# Side-chain swaps in a nanobody against a carboxymuconolactone decarboxylase-like protein

The nanobody covered a mostly helical surface of its target, a carboxymuconolactone decarboxylase-like domain-containing protein from Pseudomonadota. Its framework, CDR1 and CDR2 lay against polar and aliphatic side chains near the target's N terminus, while CDR3 also reached charged residues on later helices.

Target sequence: MEHNERMKRGFEVLKKMGRQDTMLNQKVLYPDVYDLSVGFLFGEIWTRPHLTLRERELITLAANIATARPNGTHSHYRSAKHIGITKEEIMEVIIHVGMYAGWPALAHAVLQYTEVLEEDAAKERSKKKTTRGSRKTK

Starting nanobody sequence: QVQLVESGGGLVQPGGSLRLSCVDSRSISPLYQRNWYRQAPGKERELVAALLKSGTANYADSVKGRFTISRDNAKNTVYLQMRDLKPEDTAVYYCNLYDPRRDYLPPWGQGTQVTVSS

Structure prediction before any mutation:
């Protein structure tokens, strides 16, 4: 696959996952990682047949939960929500994977998911405050 | 909560200079990168400059040597000094924070318009 075509496909997947803005930092800071992430991972691997975007996201969460990754899981909790995976479904993934990966992996995943939920709630409150403040001061 | 207010935009002639300011009303975790982005009409938003917690600055190729990002910790302010402005620099400029450990980016502010024209 040509570089430009796989980069285009990868960026479309990232837009569906709500990650288009956060990936901007990689382009300037880590351009080789950006090319591999957008082009190969999201452009070629995530667009392969036989698994849906939803199924690939659940599998990615399971792998991260099972290995108790200190970083990288927050973005996938957010993209899972963005593509329509519910909070209840995410909790079922955490529970199910924890039965095979061990209780500490389960506990770690709960803490990370709680951080995402709190951060997203704070983001929503900030949007409402900014909108109200703009109206009042104008 | 994080509140970021951009200012310092305006209309300038090609070759001119502007200094953009981004005031953060709160002291923020030293793990946050303080970044400047821009978006021209009909274009995707792009990262223009990134200031890492270490103080290291990185720039998009299109602005290297012309733009300088800096901070004043006492004023909780991040600056973007823009020199030798070109018509292609015309855009709304936004500052934002990025936490790479949590892949977290706060909501965008209103931004500040920079217009470079004769």
């Amino acid at each position: 696959m040509e570089h430009n075509e796989r980069m285009k496909r990868g960026f479309e997947v990232l837009k569906k996952m709500g990650r288009q803005d956060t990936m901007l930092n990689q382009k300037v800071l880590y351009p080789d990682v950006y090319d591999l992430s957008v082009g190969f991972l999201f452009g070629e691997i995530w667009t392969r047949p036989h698994l849906t975007l939803r199924e690939r996201e659940l599998i990615t969460l399971a792998a991260n939960i099972a290995t108790a990754r200190p970083n990288g899981t927050h973005s996938h909790y957010r993209s899972a929500k963005h593509i329509g995976i519910t909070k209840e479904e995410i909790m079922e993934v955490i529970i199910h994977v924890g039965m095979y990966a061990g209780w500490p992996a389960l506990a770690h995943a709960v803490l990370q998911y709680t951080e995402v939920l709190e951060e997203d709630a704070a983001k929503e409150r900030s949007k409402k405050k900014t909108t109200r403040g703009s109206r009042k001061t104008k | 909560q994080v509140q970021l207010v951009e200012s310092g935009g305006g209309l300038v002639q090609p070759g001119g200079s502007l200094r953009l300011s981004c005031v953060d009303s709160r002291s923020i975790s030293p793990l946050y990168q303080r970044n400047w982005y821009r978006q021209a009409p009909g274009k995707e938003r792009e990262l223009v400059a990134a200031l890492l917690k270490s103080g290291t600055a990185n720039y998009a190729d299109s602005v290297k040597g012309r733009f300088t990002i800096s901070r004043d910790n006492a004023k909780n302010t991040v600056y973007l000094q823009m020199r030798d402005l070109k018509p292609e620099d015309t855009a709304v400029y936004y500052c934002n924070l990025y936490d790479p450990r949590r892949d977290y980016l706060p909501p965008w502010g209103q931004g500040t318009q920079v217009t470079v024209s004769s």

All structures and effects described here were computed with a structural model and, though plausible, were not verified by experiment. Residues were numbered sequentially along each chain, without an antibody numbering scheme. Each mutant was made from, and compared with, the best binder so far, called the template.

## R to W at position 101, D to S at position 103

Carrying these swaps, the binder formed a stronger predicted interaction than the starting design. In CDR3, R101 had only grazed target N71 and H74, whereas W101 rested on target P70. Binder D103 had formed a salt bridge with target R19 and a hydrogen bond to target T22, while S103 made a backbone hydrogen bond to target R78. The new nonpolar contact may have offset the lost charge pair, but neither swap was tested alone. This mutant became the template.

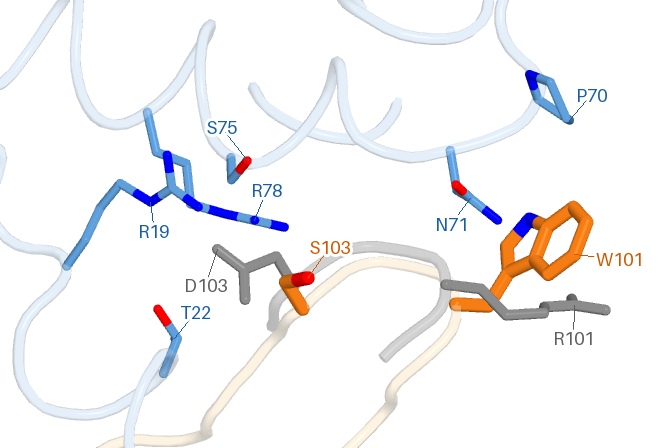
R to W at position 101 and D to S at position 103, with old side chains gray, new ones orange and target R19, T22, P70 and R78 blue. In every panel, a dashed line is a polar contact in that particular model; some don't hold up in repeat predictions, and the text doesn't count them.

## Y to L at position 98, R to L at position 102, S to D at position 103

Per the model, these CDR3 swaps probably impaired recognition severely. Binder Y98 had lain against target T22 and N25, and binder R102 had formed salt bridges with target E115 and E119, which leucine cannot make. The mutant could not be placed reliably, so its new contacts were unknown.

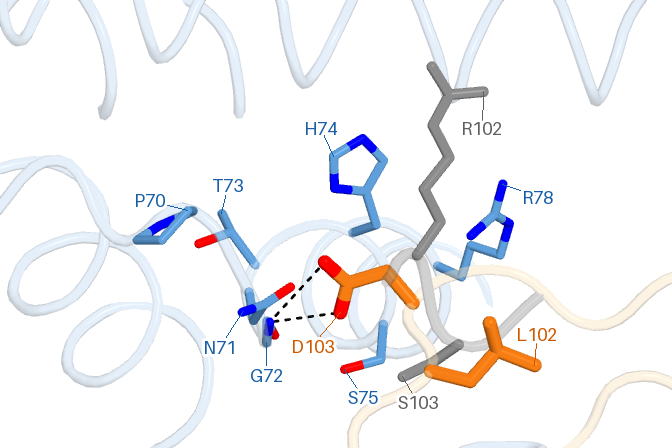
R to L at position 102 and S to D at position 103, near target H74, S75 and R78.

## N to S at position 58, R to A at position 102

Against the template, this mutant was predicted to bind far more weakly. In CDR2, N58 had touched target L29. Alanine at binder position 102 removed both the positive charge and the long chain that had lain along target H74. That loss was a plausible cause, although no dependable complex emerged to show it.

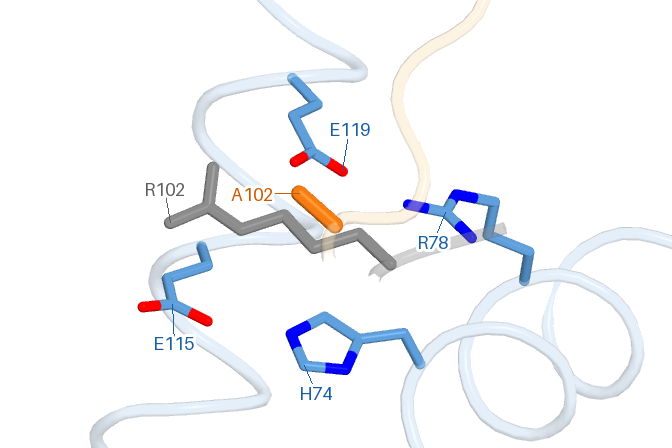
R to A at position 102, overlaid on the template's pose, with target H74, R78, E115 and E119.

## L to R at position 52, Y to F at position 59, Y to K at position 98

After these swaps, the binder likely bound much more loosely. Binder L52 had contacted target L29, binder Y59 had skimmed target V28, and binder Y98 had covered target T22 and N25. New charges may have been poorly tolerated against these uncharged residues, but the mutant's placement was uncertain.

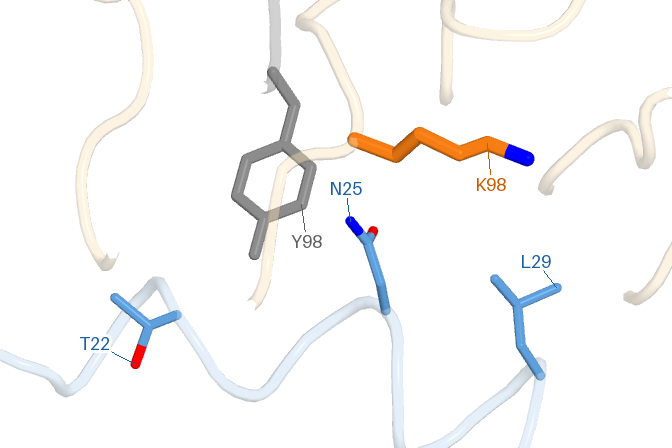
Y to K at position 98, with target T22, N25 and L29.

## N to T at position 58, R to S at position 102, S to A at position 103

This combination hurt predicted binding badly. The model gave no trustworthy arrangement from which to read new contacts. Serine at binder position 102 could not have kept arginine's salt bridges to target E115 and E119, though the other swaps may also have contributed.

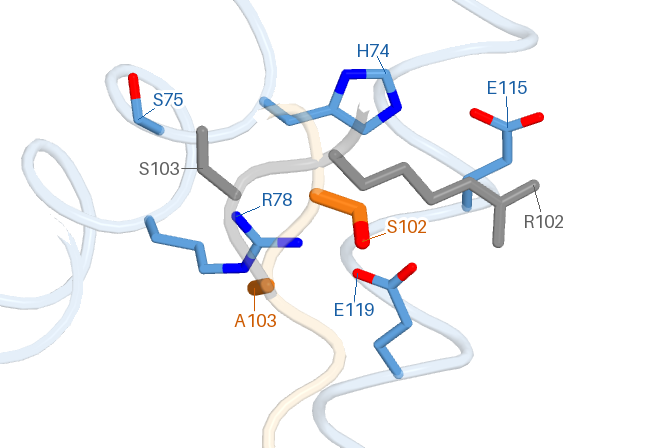
R to S at position 102 and S to A at position 103, overlaid on the template's pose, with target H74, R78, E115 and E119.

## N to P at position 58, S to D at position 103

With this pair, the binder formed a weaker modelled interaction than the template. Its P58 still touched target L29, and its D103 regained the salt bridge to target R19 and the hydrogen bond to target T22. Elsewhere, binder W101 left target P70, and binder Y37 replaced Q33 in bonding to target N25. Restoring the charge pair was thus not enough alongside proline, which may have strained the backbone.

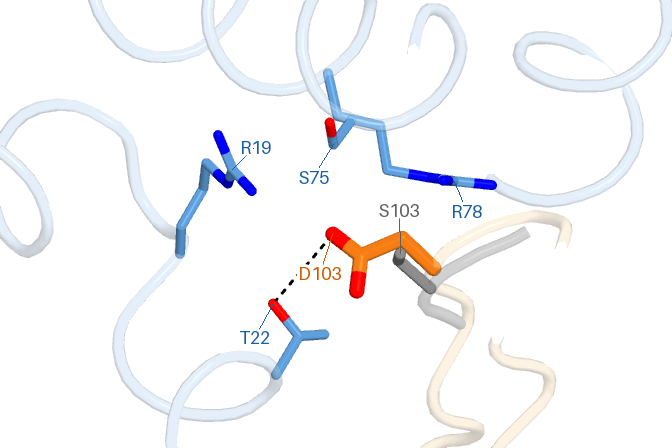
S to D at position 103, with target R19, T22, S75 and R78.

## Y to R at position 98

According to the model, Y to R at position 98 probably impaired recognition greatly. This swap alone left the binder without a reliable position on the target. A flexible, charged side chain was apparently a poor substitute for the aromatic ring against target T22 and N25.

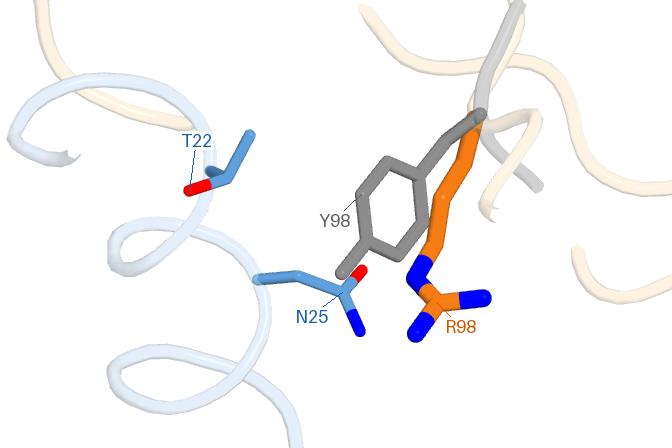
Y to R at position 98, overlaid on the template's pose, with target T22 and N25.

## L to V at position 52, Y to W at position 59, Y to F at position 104

Relative to the template, this mutant was computed to bind far more weakly. The swaps shortened the side chain facing target L29, enlarged the one near target V28, and removed the hydroxyl from a CDR3 ring that had met target R78, E119 and K123. Each was chemically conservative, and without a credible complex the contacts could not explain the loss.

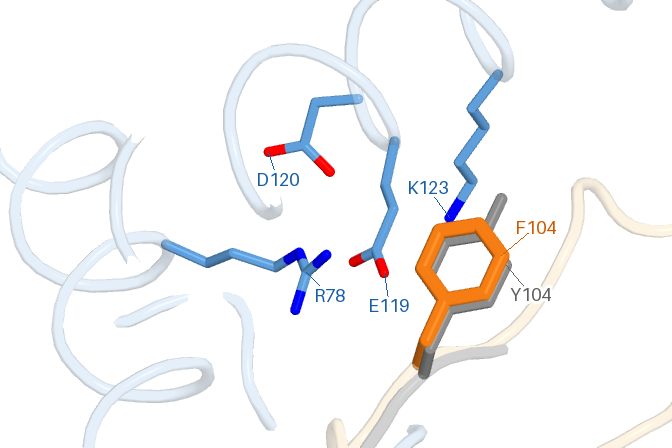
Y to F at position 104, with target R78, E119, D120 and K123.

## Y to L at position 98

After Y to L at position 98, the binder was expected to bind more loosely. Leucine still reached target T22 and N25, while binder S103 gained contact with target S75 and binder W101 lost target P70. Tyrosine's flat ring may have fitted this site, or supported CDR3, better than a branched chain.

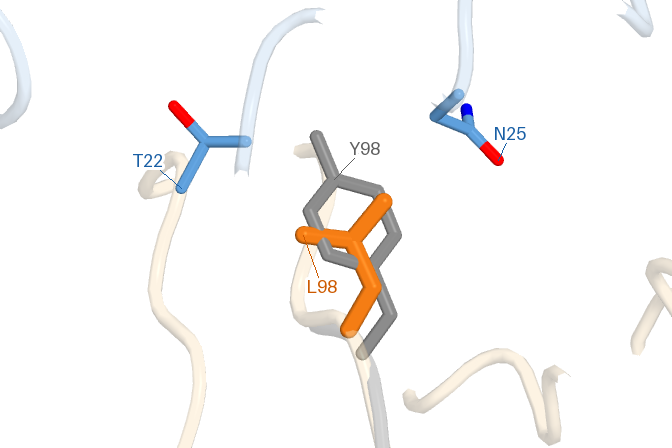
Y to L at position 98, with target T22 and N25.

## N to F at position 58

The swap of N to F at position 58 helped predicted binding. Both side chains contacted target L29 from CDR2, but the phenyl ring probably gave that leucine a broader hydrophobic partner than the polar amide had. The gain came despite a lost contact between binder Q1 and target S126. This mutant became the template.

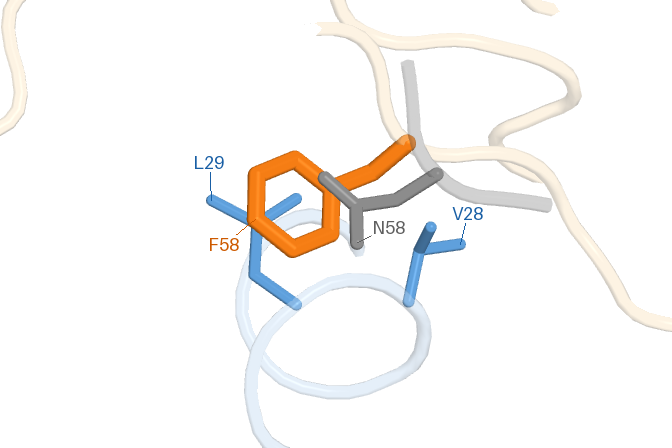
N to F at position 58, with target V28 and L29.

## Y to L at position 104

Carrying Y to L at position 104, the binder formed a weaker predicted interaction than the template. Tyrosine had spanned target R78 and E119, whereas leucine reached only the glutamate. Binder S103 also lost its backbone hydrogen bond to target R78, and new contacts elsewhere did not compensate. The ring may have helped hold CDR3 against that arginine.

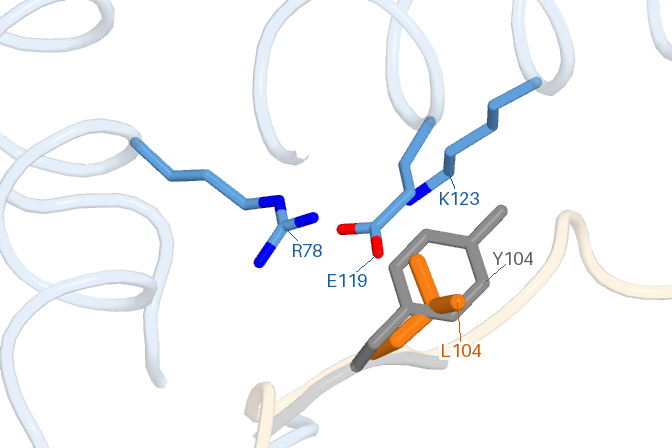
Y to L at position 104, with target R78, E119 and K123.

## F to Y at position 58, P to L at position 107

Per the model, this pair probably damaged recognition severely. Binder F58 had rested on target L29, and binder P107, in CDR3, on target K123. A hydroxyl beside the leucine or the loss of proline's rigidity could have been responsible, but the complex was too uncertain to tell.

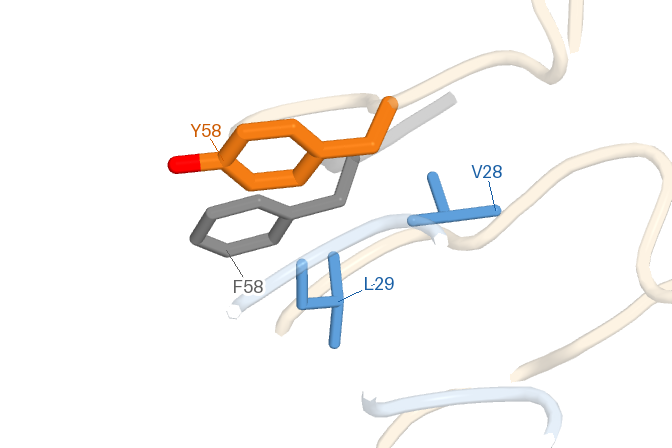
F to Y at position 58, with target V28 and L29.

## A to V at position 50, W to R at position 101, S to D at position 103

Compared with the template, this mutant was predicted to bind more tightly. In CDR2, A50 had scarcely reached target L29, whereas the larger V50 sat against target V28. Binder W101, by then resting on target N71, gave way to an arginine that made little contact. Binder D103 recovered its bonds to target R19 and T22 while keeping the backbone hydrogen bond to target R78.

Added hydrophobic contact and the restored charge pair may both have helped, but their effects were not separated. This mutant became the template, with positions 101 and 103 back to their starting residues.

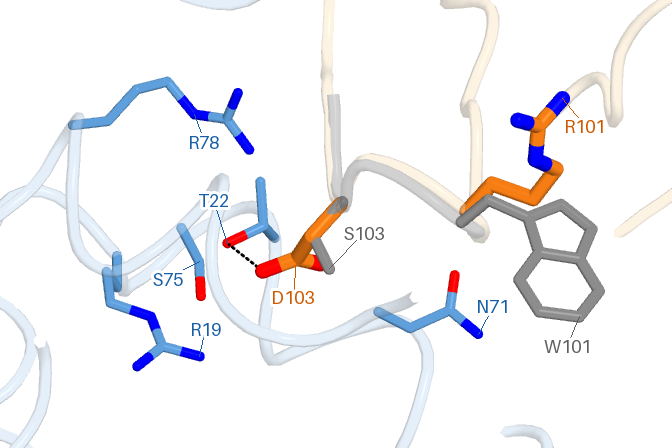
W to R at position 101 and S to D at position 103, with target R19, T22, N71, S75 and R78.

## P to F at position 106

After P to F at position 106, the modelled binder likely bound tighter. Neither residue at this CDR3 position touched the target consistently. Elsewhere, binder Q1 and R102 gained close contact with target S126 and E119, respectively, and binder W108 lost its hydrogen bond to target D21. The benefit may have been indirect, with removal of proline letting the loop settle differently. This mutant became the template.

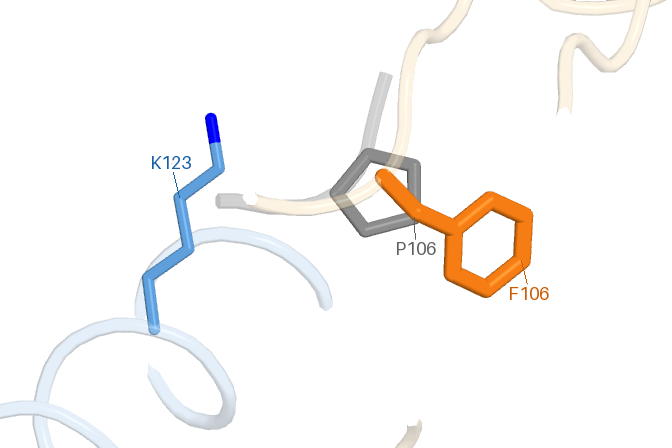
P to F at position 106, with target K123.

## Y to W at position 98, Y to S at position 104, L to F at position 105

Together, these CDR3 swaps hurt computed binding greatly. Binder W98 kept target N25 but lost target T22, and binder S104 only brushed target R78 and E119, which tyrosine had covered. Binder F105 retained leucine's contacts with target D21 and T22 and extended to target N25. Lost aromatic contact at position 104 and crowding by the larger rings were both possible causes.

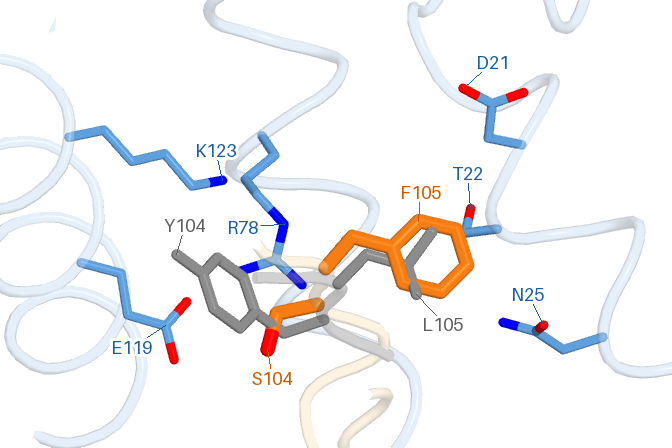
Y to S at position 104 and L to F at position 105, with target D21, T22, N25, R78 and E119.

## T to R at position 56

With T to R at position 56, the binder formed a predicted interaction that roughly matched the template's. Neither side chain at this CDR2 position made lasting contact with the target, which probably explained the tolerance. Binder Q1 lost its contact with target S126, and the swap was not kept.

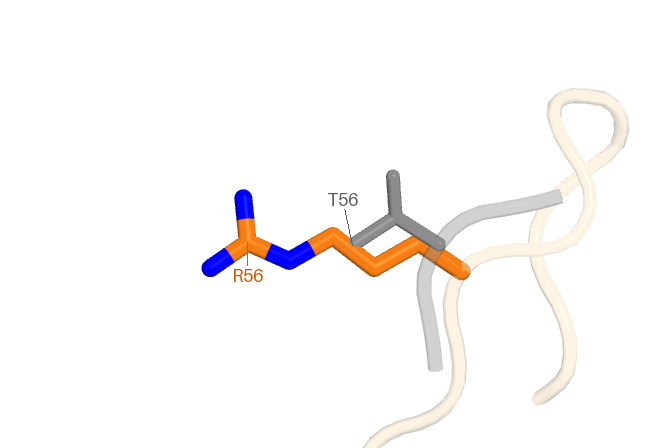
T to R at position 56, with no target residue close enough to draw.

## Y to R at position 98, R to S at position 102, Y to F at position 104

In the model, these swaps probably impaired recognition sharply. Binder R98 touched target N25 but no longer target T22. Binder S102 kept contact with target H74 and R78 but lacked the salt bridge to target E119, and binder F104 lost target K123. Arginine at position 98 had already been harmful alone, so the other swaps could not be judged.

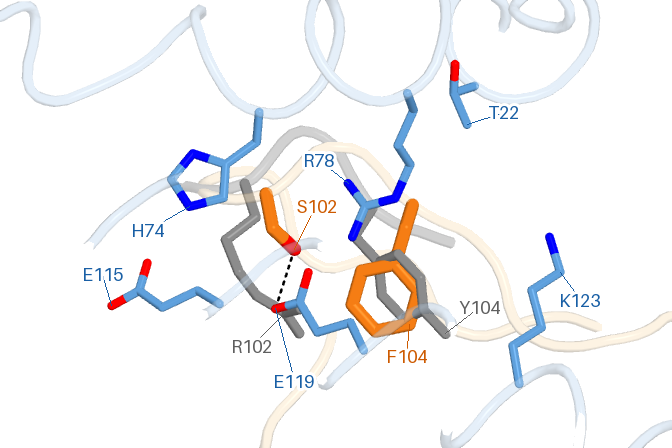
R to S at position 102 and Y to F at position 104, with target H74, R78, E119 and K123.

## L to Y at position 105

Set against the template, the mutant with L to Y at position 105 was predicted to bind far more weakly. Tyrosine kept leucine's contacts with target D21 and T22 and added hydrogen bonds to their backbone. However, binder Y98 lost target T22, binder V50 lost target V28, and binder Q1 lost target S126. The longer side chain may have gained its bonds by displacing other parts of the interface.

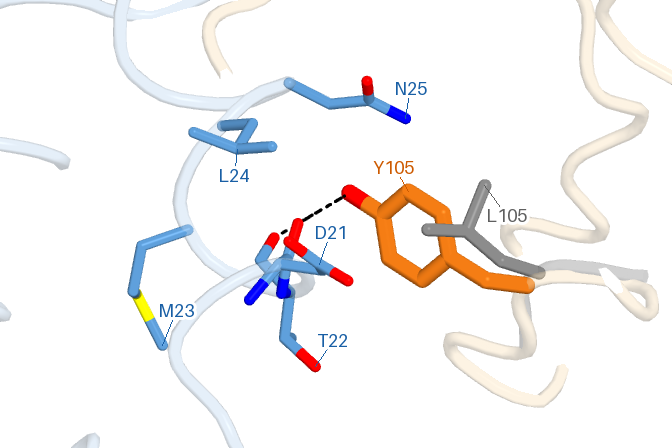
L to Y at position 105, with target D21, T22, M23, L24 and N25.

## The resulting design

The best design was the template that arose from P to F at position 106. It also carried A to V at position 50 and N to F at position 58, and its predicted binding was far better than that of the starting nanobody.

Final sequence: QVQLVESGGGLVQPGGSLRLSCVDSRSISPLYQRNWYRQAPGKERELVAVLLKSGTAFYADSVKGRFTISRDNAKNTVYLQMRDLKPEDTAVYYCNLYDPRRDYLFPWGQGTQVTVSS

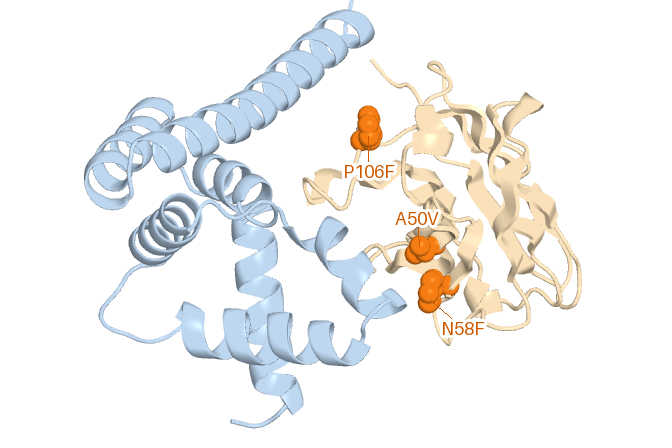
The whole final complex, with the target pale blue, the binder pale orange and side chains that differ from the start as orange spheres.

At target V28 and L29, the predictions favored hydrophobic CDR2 side chains: V50, L52 and F58, of which only F58 was tested alone. Nearby, binder Q33 and N35 hydrogen-bonded to target N25, binder Y37 and L47 covered target L24, and binder E44 and R45 paired with target K15 and D21, respectively. These CDR1 and framework residues were never varied.

In CDR3, single swaps favored tyrosine at position 98 against target T22 and N25, tyrosine at 104 against target R78 and E119, leucine at 105 against target D21 and T22, and phenylalanine over proline at 106. Binder R102 and D103 complemented the charges of target E119 and R19, although serine also served at 103. Every mutant lacking R102 fared far worse, but each carried other swaps too.

The predictions disfavored a positive charge at binder position 98, leucine in place of the ring at 98 or 104, and tyrosine at 105, even with its extra hydrogen bonds. Overall, they favored more nonpolar surface in CDR2 while the aromatic and charged contacts of CDR3 stayed intact.